The target was a glutaredoxin family protein from Archaea.

Target sequence: MNVKAYTLSTCIYCMRFKQFMKAQGQEFEYVDVDLLAGDAREAVRRETESICSGCGYPIIVVGDMVIRGFDEPRLREVLGL

Starting binder sequence: SNQFGPEDYNEEELKAFIKTVLDRFKEESGEEVTLEAFVEYFLRRAREQHPGGFEDDFEEFVEFLREFFDEINN

Modelled complex:
Amino acid sequence: MNVKAYTLSTCIYCMRFKQFMKAQGQEFEYVDVDLLAGDAREAVRRETESICSGCGYPIIVVGDMVIRGFDEPRLREVLGL
Amino acid sequence: SNQFGPEDYNEEELKAFIKTVLDRFKEESGEEVTLEAFVEYFLRRAREQHPGGFEDDFEEFVEFLREFFDEINN
């Protein structure tokens, strides 16, 4: 199951998500949107708004599913943990 | 099921994370920071990043800050 997350380097829930995935031994990709610059940052902000309008961080995409914030019970369910 | 308590994190990793946020706050403010100012900053950012309420979940985290702020801000 492919996992990609849009995160902020200063977001505590994003830190919790990253630690959870590491602790479970799950592979994942993430991009700290606040560390992007210029047009790349703005493009990703528009992309994340399209994926999940008005959502806070992290925005977690698992296959075709979108998980809003670090919802540990939902993430466990989706990943079969 | 409090997902924000210090018990959910390795203490040293949590301190390192808080240091990152504190450094960002210092850069933005341009001043020395107090515990109270940093707590307000942290909670404001959390609300902005997670609209819809996290206030009940942060009490344990604020107690962690009160205990370790001087160490982290050193």

Every structure and binding outcome described here was predicted by computer, and none was measured.

Round 1 changed Phe17 to Arg and Val21 to Leu in the binder's first helix. The starting design could not be placed reliably on the target, so neither residue had known partners. The pair was predicted to impair binding. The variant's placement was just as uncertain, leaving no contacts to explain the drop, and the starting sequence remained the working design.

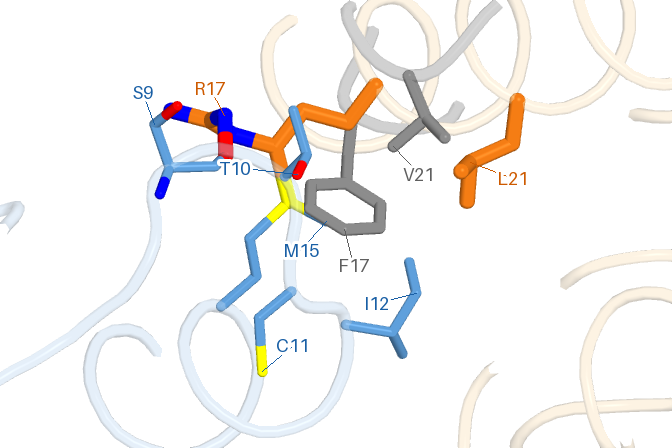
Phe17 to Arg and Val21 to Leu near target Thr10, Ile12 and Met15, with old side chains in gray, new ones in orange and target residues in blue. Dashes in these pictures mark polar contacts in a single prediction; only those that persist from model to model count as bonds in the text.

Round 2 tried His50 to Arg, at a binder loop position with no established contacts. Computed binding stayed about level. The arginine lay against target Tyr13 and hydrogen-bonded to the backbone of target Phe70, but these contacts brought no clear gain, and the mutation was not kept.

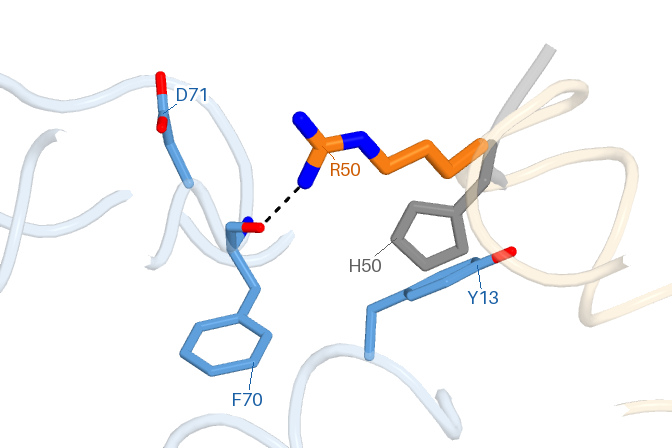
His50 to Arg near target Tyr13, Phe70 and Asp71, with the old binder overlaid on the new pose.

Round 3 shortened Glu13 to Asp in the binder's first helix, where the glutamate had no assignable partner. Predicted binding was essentially unchanged. The mutation preserved the negative charge and left the binder's position unresolved, so it was set aside.

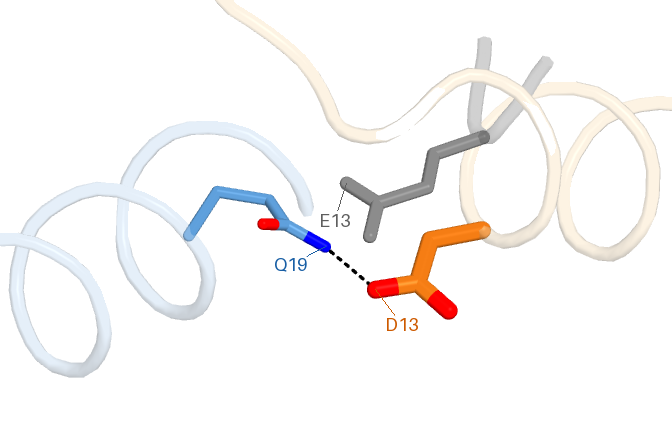
Glu13 to Asp beside target Gln19.

Round 4 removed that same charge by changing Glu13 to Val. Again computed binding hardly moved, and no dependable pose emerged. With neither an acidic nor a hydrophobic replacement making a difference, this position did not seem to be what limited the starting design. Glu13 stayed.

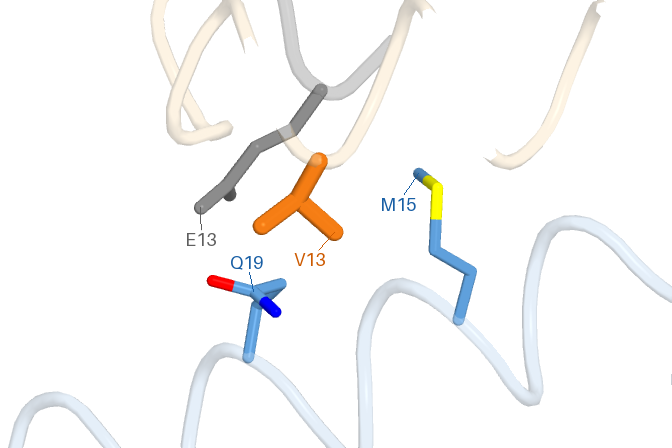
Glu13 to Val beside target Met15 and Gln19.

Round 5 rewrote part of the binder's loop with Pro51 to Met, Gly52 to Thr and Phe54 to Pro, none of which had defined contacts beforehand. Together they were predicted to improve binding, and the variant became the working design.

The binder now had a credible pose. Its Met51 packed against target Cys11 and Tyr13, while its Thr52 rested on target Gly69 and made backbone-to-backbone hydrogen bonds with target Tyr57 and Phe70. Binder Pro54 lay against target Tyr13 and Phe70, its backbone hydrogen-bonding to that tyrosine. Moving the proline and replacing a flexible glycine may have shaped the loop to match the target's backbone, though no single mutation could be credited.

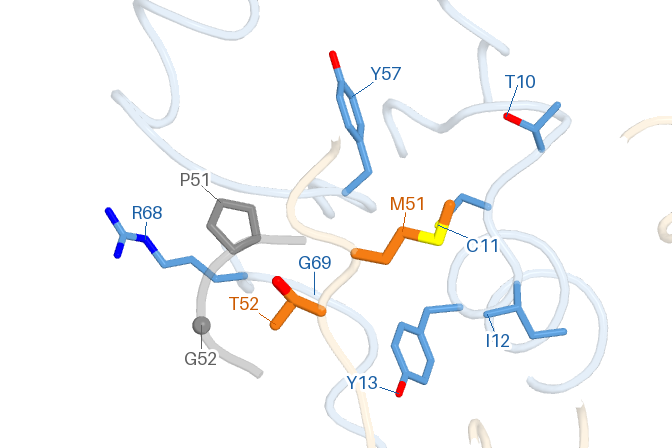
Pro51 to Met and Gly52 to Thr near target Cys11, Tyr13, Tyr57 and Gly69, with the old binder overlaid on the new pose.

Round 6 changed Phe4 to Met near the binder's N-terminus, where the ring only grazed target Arg16 and Gln19. Computed binding held steady. The methionine found no lasting partner, suggesting that this position lay outside the useful interface, and it was not adopted.

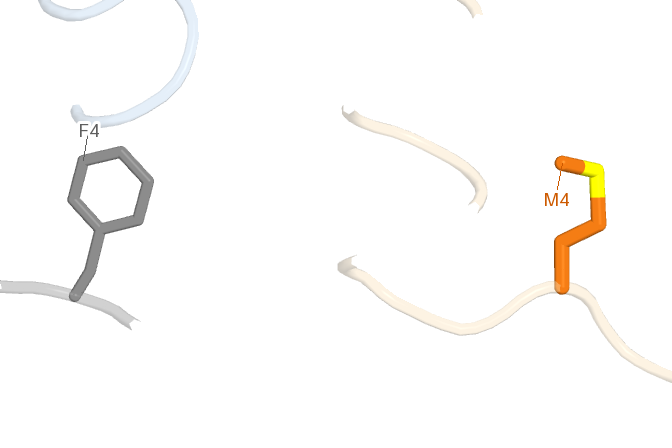
Phe4 to Met, with the old binder overlaid on the new pose and no target residue close enough to show.

Round 7 changed Gly53 to Leu in the binder's loop. The glycine had been in light contact with target Tyr13 and Phe70. Computed binding fell steeply, and the binder no longer had a reliable pose. Glycine fits tight spaces and adopts backbone angles that other residues resist, and either property could have mattered here. The working design kept it.

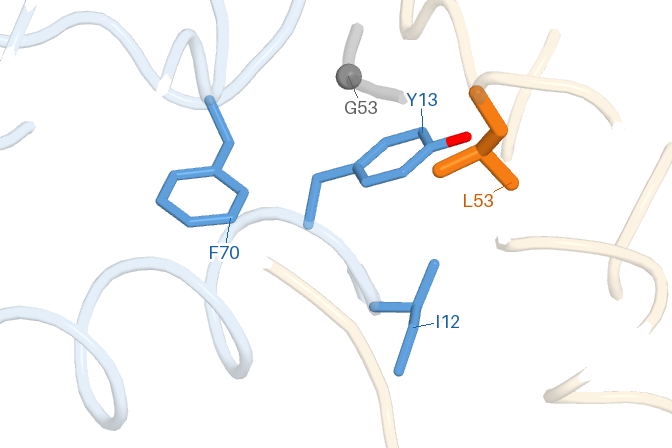
Gly53 to Leu near target Ile12, Tyr13 and Phe70, with the variant overlaid on the earlier design's pose.

Round 8 returned to His50 to Arg, now in the rewritten loop, where the histidine's backbone hydrogen-bonded to that of target Tyr57. This time computed binding went up, and the mutation joined the working design. Arg50 preserved the backbone bond, packed against target Gly56 and added a hydrogen bond to the backbone of target Gly54. Arginine's long side chain is well suited to reaching exposed carbonyl oxygens. The contrast with round 2 suggested that it helped only once the neighboring residues had positioned it.

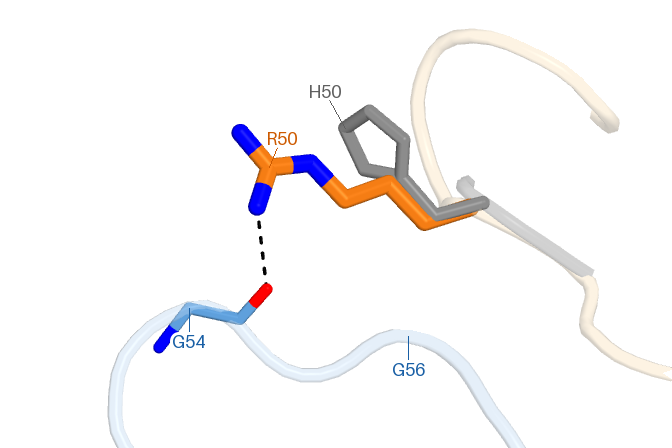
His50 to Arg beside target Gly54 and Gly56.

Round 9 tested Arg50 to Phe, replacing the binder side chain that had just reached target Gly54 and Gly56. The mutation was predicted to impair binding severely and was dropped. The backbone bond to target Tyr57 survived, but both glycine contacts vanished, and new packing between binder Tyr9 and target Gln19 did not compensate. The likely problem was that a phenyl ring offered no hydrogen-bond donor to this polar stretch of backbone.

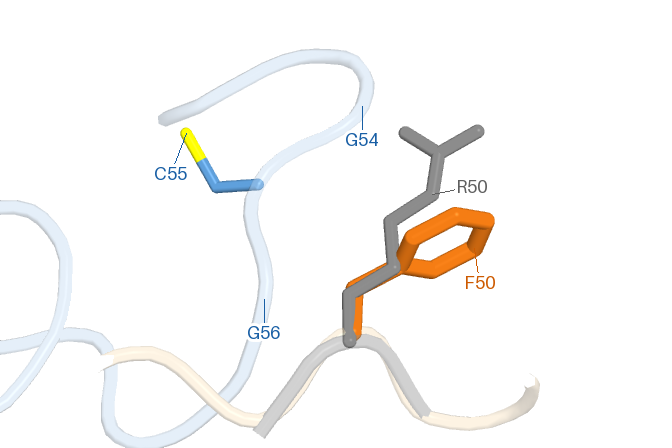
Arg50 to Phe beside target Gly54, Cys55 and Gly56.

Round 10 combined Phe58 to Ile and Phe61 to Gln in the binder's third helix. Both rings had packed against target Ile12, and Phe58 also against target Tyr13. Computed binding went down sharply, and the pose became uncertain. A smaller branched residue and a polar one probably covered this hydrophobic patch poorly, although their effects could not be separated. Both phenylalanines were retained.

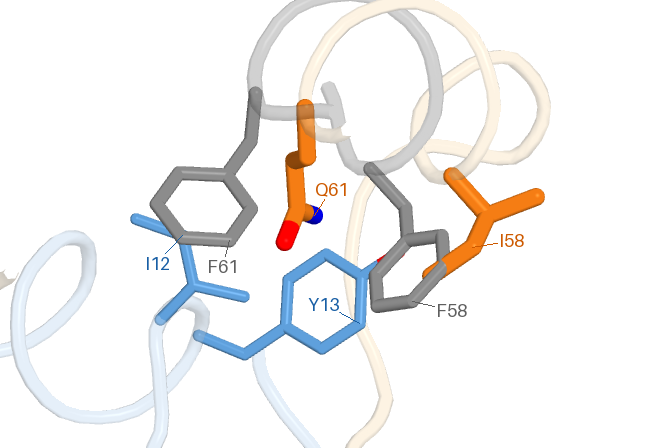
Phe58 to Ile and Phe61 to Gln near target Ile12 and Tyr13, with the variant overlaid on the earlier design's pose.

Round 11 changed Phe42 to Tyr in the binder's second helix, where the ring had packed against target Ile12. Computed binding rose greatly, and Tyr42 entered the working design. The tyrosine hydrogen-bonded to the backbone of target Thr10 and Ile12. Since the only chemical addition was a hydroxyl, the ring had probably already been well placed to present it to backbone groups that needed a partner.

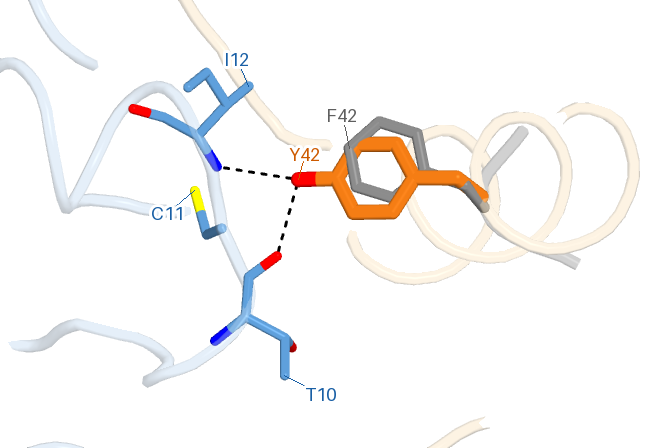
Phe42 to Tyr beside target Thr10, Cys11 and Ile12.

Round 12 changed Gln49 to Lys at the end of the binder's second helix, where the glutamine leaned on target Leu8. The mutation was predicted to leave binding much the same and was not carried forward. Lysine made the same contact, plausibly because both side chains have a nonpolar stem. A salt bridge also appeared between binder Glu60 and target Arg16, without evident benefit.

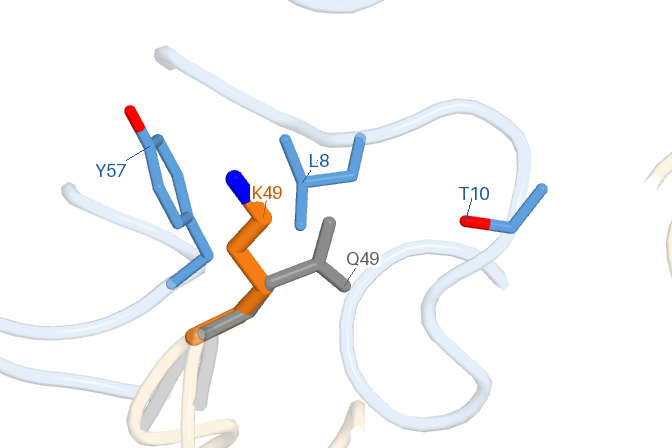
Gln49 to Lys near target Leu8, Thr10 and Tyr57.

Round 13 brought together Arg24 to Tyr, Pro54 to Ile and Phe61 to Ile. In the binder's first helix, Arg24 had hydrogen-bonded to target Ser9 and formed a salt bridge with target Asp34. Binder Pro54 had contacted target Tyr13 and Phe70, and binder Phe61 target Ile12. Predicted binding deteriorated badly, and no trustworthy pose remained. The rejected variant had given up a charge pair, a loop constraint and an aromatic contact at once, any of which might have been responsible.

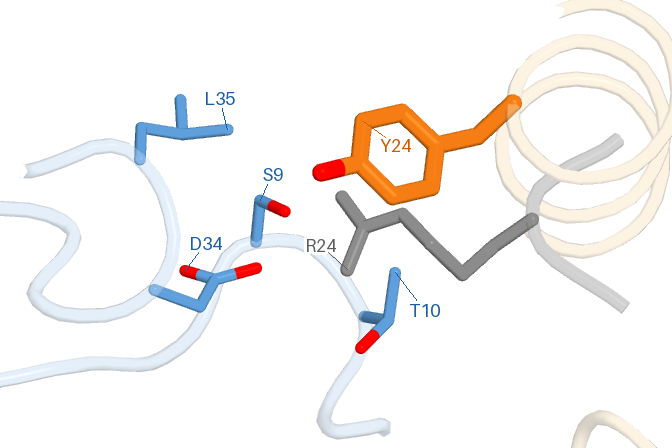
Arg24 to Tyr near target Ser9, Thr10, Asp34 and Leu35.

Round 14 changed Phe17 to Leu and Val21 to Ile. Binder Phe17 had packed against target Thr10, Cys11, Ile12 and Met15, and binder Val21 against target Thr10. The pair was predicted to improve binding, and both passed into the working design.

Leu17 kept those partners except Cys11, and Ile21 still met Thr10. Farther along the helix, binder Asn10 gained hydrogen bonds to target Arg16 and Gln19. Trimming one hydrophobic side chain while enlarging the other may have seated the helix better. Round 1, by contrast, had put a charge at position 17, though in a different background and with a different partner mutation.

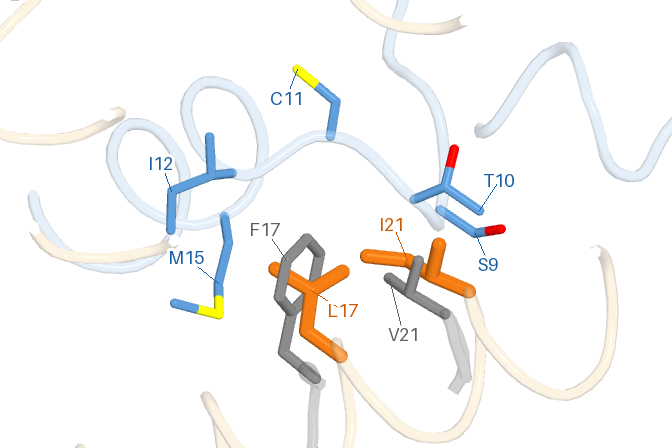
Phe17 to Leu and Val21 to Ile near target Thr10, Cys11, Ile12 and Met15.

Round 15 paired Arg50 to His with Met51 to Trp. Binder Arg50 had engaged target Gly54 and the backbone of target Tyr57, while binder Met51 lay against target Cys11 and Tyr13. Computed binding went down, and neither mutation was kept.

Trp51 extended its packing to target Leu8 and Thr10, and binder Glu13 came to touch target Met15. However, His50 only brushed target Gly56 and Tyr57, binder Asn10 lost its bond to target Arg16, and binder Phe58 left target Ile12. Losing the arginine could have been enough to explain the decline, so the tryptophan's own effect remained unclear.

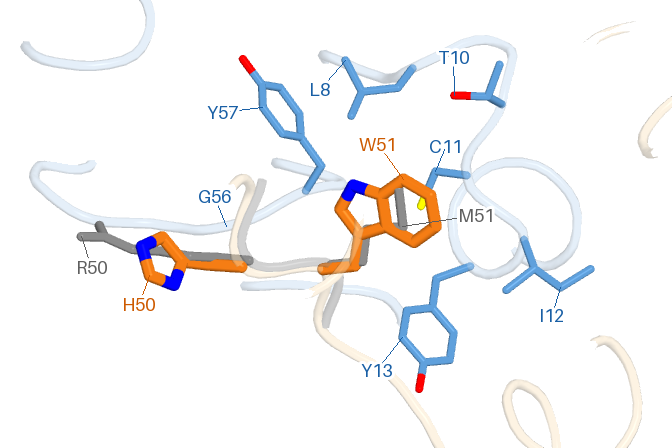
Arg50 to His and Met51 to Trp near target Leu8, Cys11, Tyr13 and Tyr57.

Round 16 introduced Glu13 to Asp, Gly53 to Asn and Phe61 to Gln. Binder Glu13 had hydrogen-bonded to target Gln19, the backbone of binder Gly53 to target Tyr13, and binder Phe61 had packed on target Ile12. The combination was predicted to impair binding greatly and was discarded. With no settled pose, the contacts offered no explanation, but round 7 made the loss of Gly53 a plausible contributor.

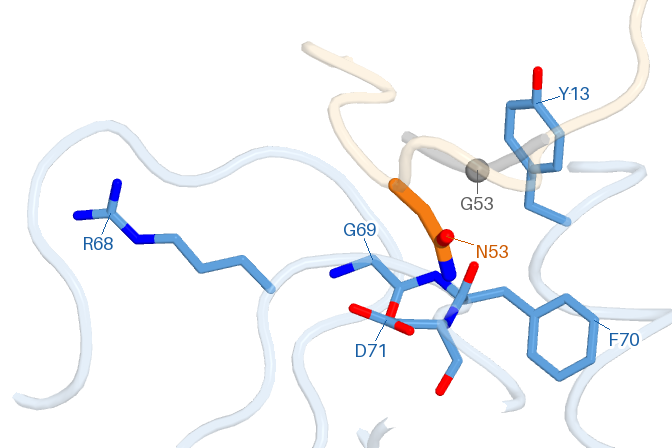
Gly53 to Asn near target Tyr13, Gly69 and Phe70, with the variant overlaid on the earlier design's pose.

Round 17 combined Arg50 to Phe, Pro54 to Thr and Phe58 to Leu. These binder residues had contacted, respectively, target Gly54 and Tyr57, target Tyr13 and Phe70, and target Ile12 and Tyr13. Computed binding dropped a long way, so the working design stood.

Phe50 kept only its backbone bond to target Tyr57, Thr54 only its backbone bond to target Tyr13, and Leu58 only its packing on that tyrosine. Binder Asn10 and Gly53 lost their hydrogen bonds, although binder Asp57 gained a salt bridge with target Arg16. Because Phe50 alone had been very damaging in round 9, the cost of the other mutations could not be judged.

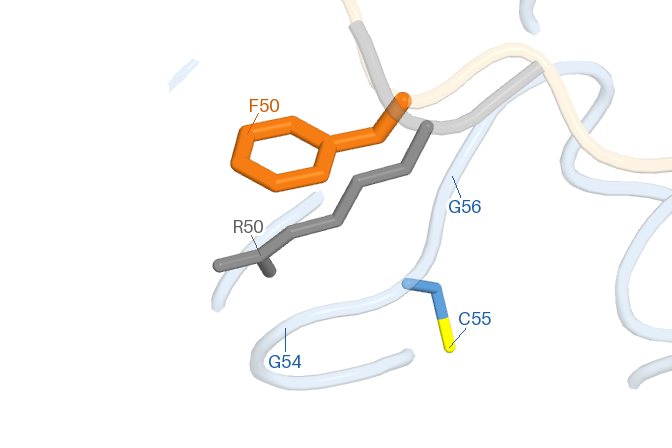
Arg50 to Phe beside target Gly54, Cys55 and Gly56.

Round 18 changed Arg50 to His and Pro54 to Leu, replacing the binder's loop residues that contacted target Gly54 and Tyr57 on one side and target Tyr13 and Phe70 on the other. A large fall in computed binding followed, and the variant was not adopted. It could not be placed with confidence. Since His50 had still allowed a pose in round 15, losing the proline's rigidity may have added to the harm.

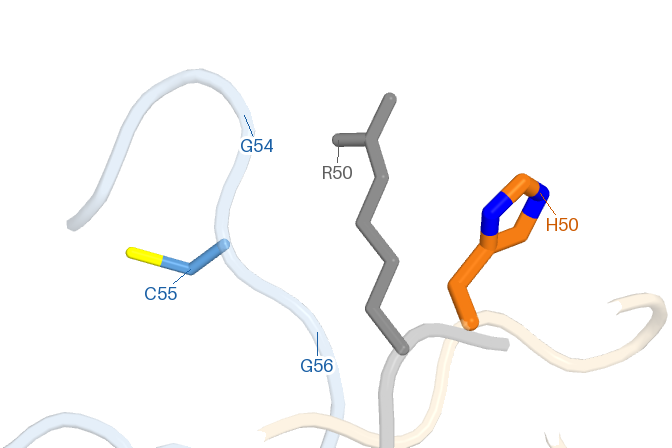
Arg50 to His beside target Gly54, Cys55 and Gly56.

The best design overall was the one from round 14, carrying Leu17, Ile21, Tyr42, Arg50, Met51, Thr52 and Pro54. It was predicted to bind far better than the start, with a confidently modelled interface.

Final binder sequence: SNQFGPEDYNEEELKALIKTILDRFKEESGEEVTLEAFVEYYLRRAREQRMTGPEDDFEEFVEFLREFFDEINN

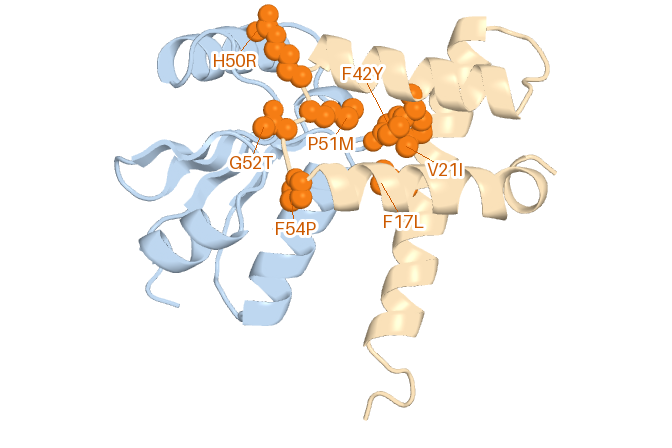
The whole final complex, with the target in pale blue, the binder in pale orange and side chains that differ from the start as orange spheres.

Against this target, the predictions favored a binder that satisfied exposed backbone while covering the hydrophobic surface beside it. The clearest individual preferences were at binder position 42, for a tyrosine bonding to the backbone of target Thr10 and Ile12, and at position 50, for an arginine reaching the backbone of target Gly54. The arginine helped in a loop of Met51, Thr52, Gly53 and Pro54, which paired with the backbone of target Tyr57 and Phe70 and packed around target Tyr13.

Support for the other positions came from contacts and combined mutations. The favored binder had aliphatic residues at 17 and 21 over target Thr10, with Leu17 also reaching target Ile12 and Met15, and aromatic rings at 58 and 61 against target Ile12. At the edges, binder Arg24 paired with target Asp34, binder Asn10 bonded to target Arg16 and Gln19, and binder Glu13 to target Gln19.

The predictions argued against phenylalanine at binder position 50 and against a bulky side chain in place of Gly53. Every variant that removed Pro54 or Phe61 also had far weaker computed binding, though always with other mutations present, so both were best left in place.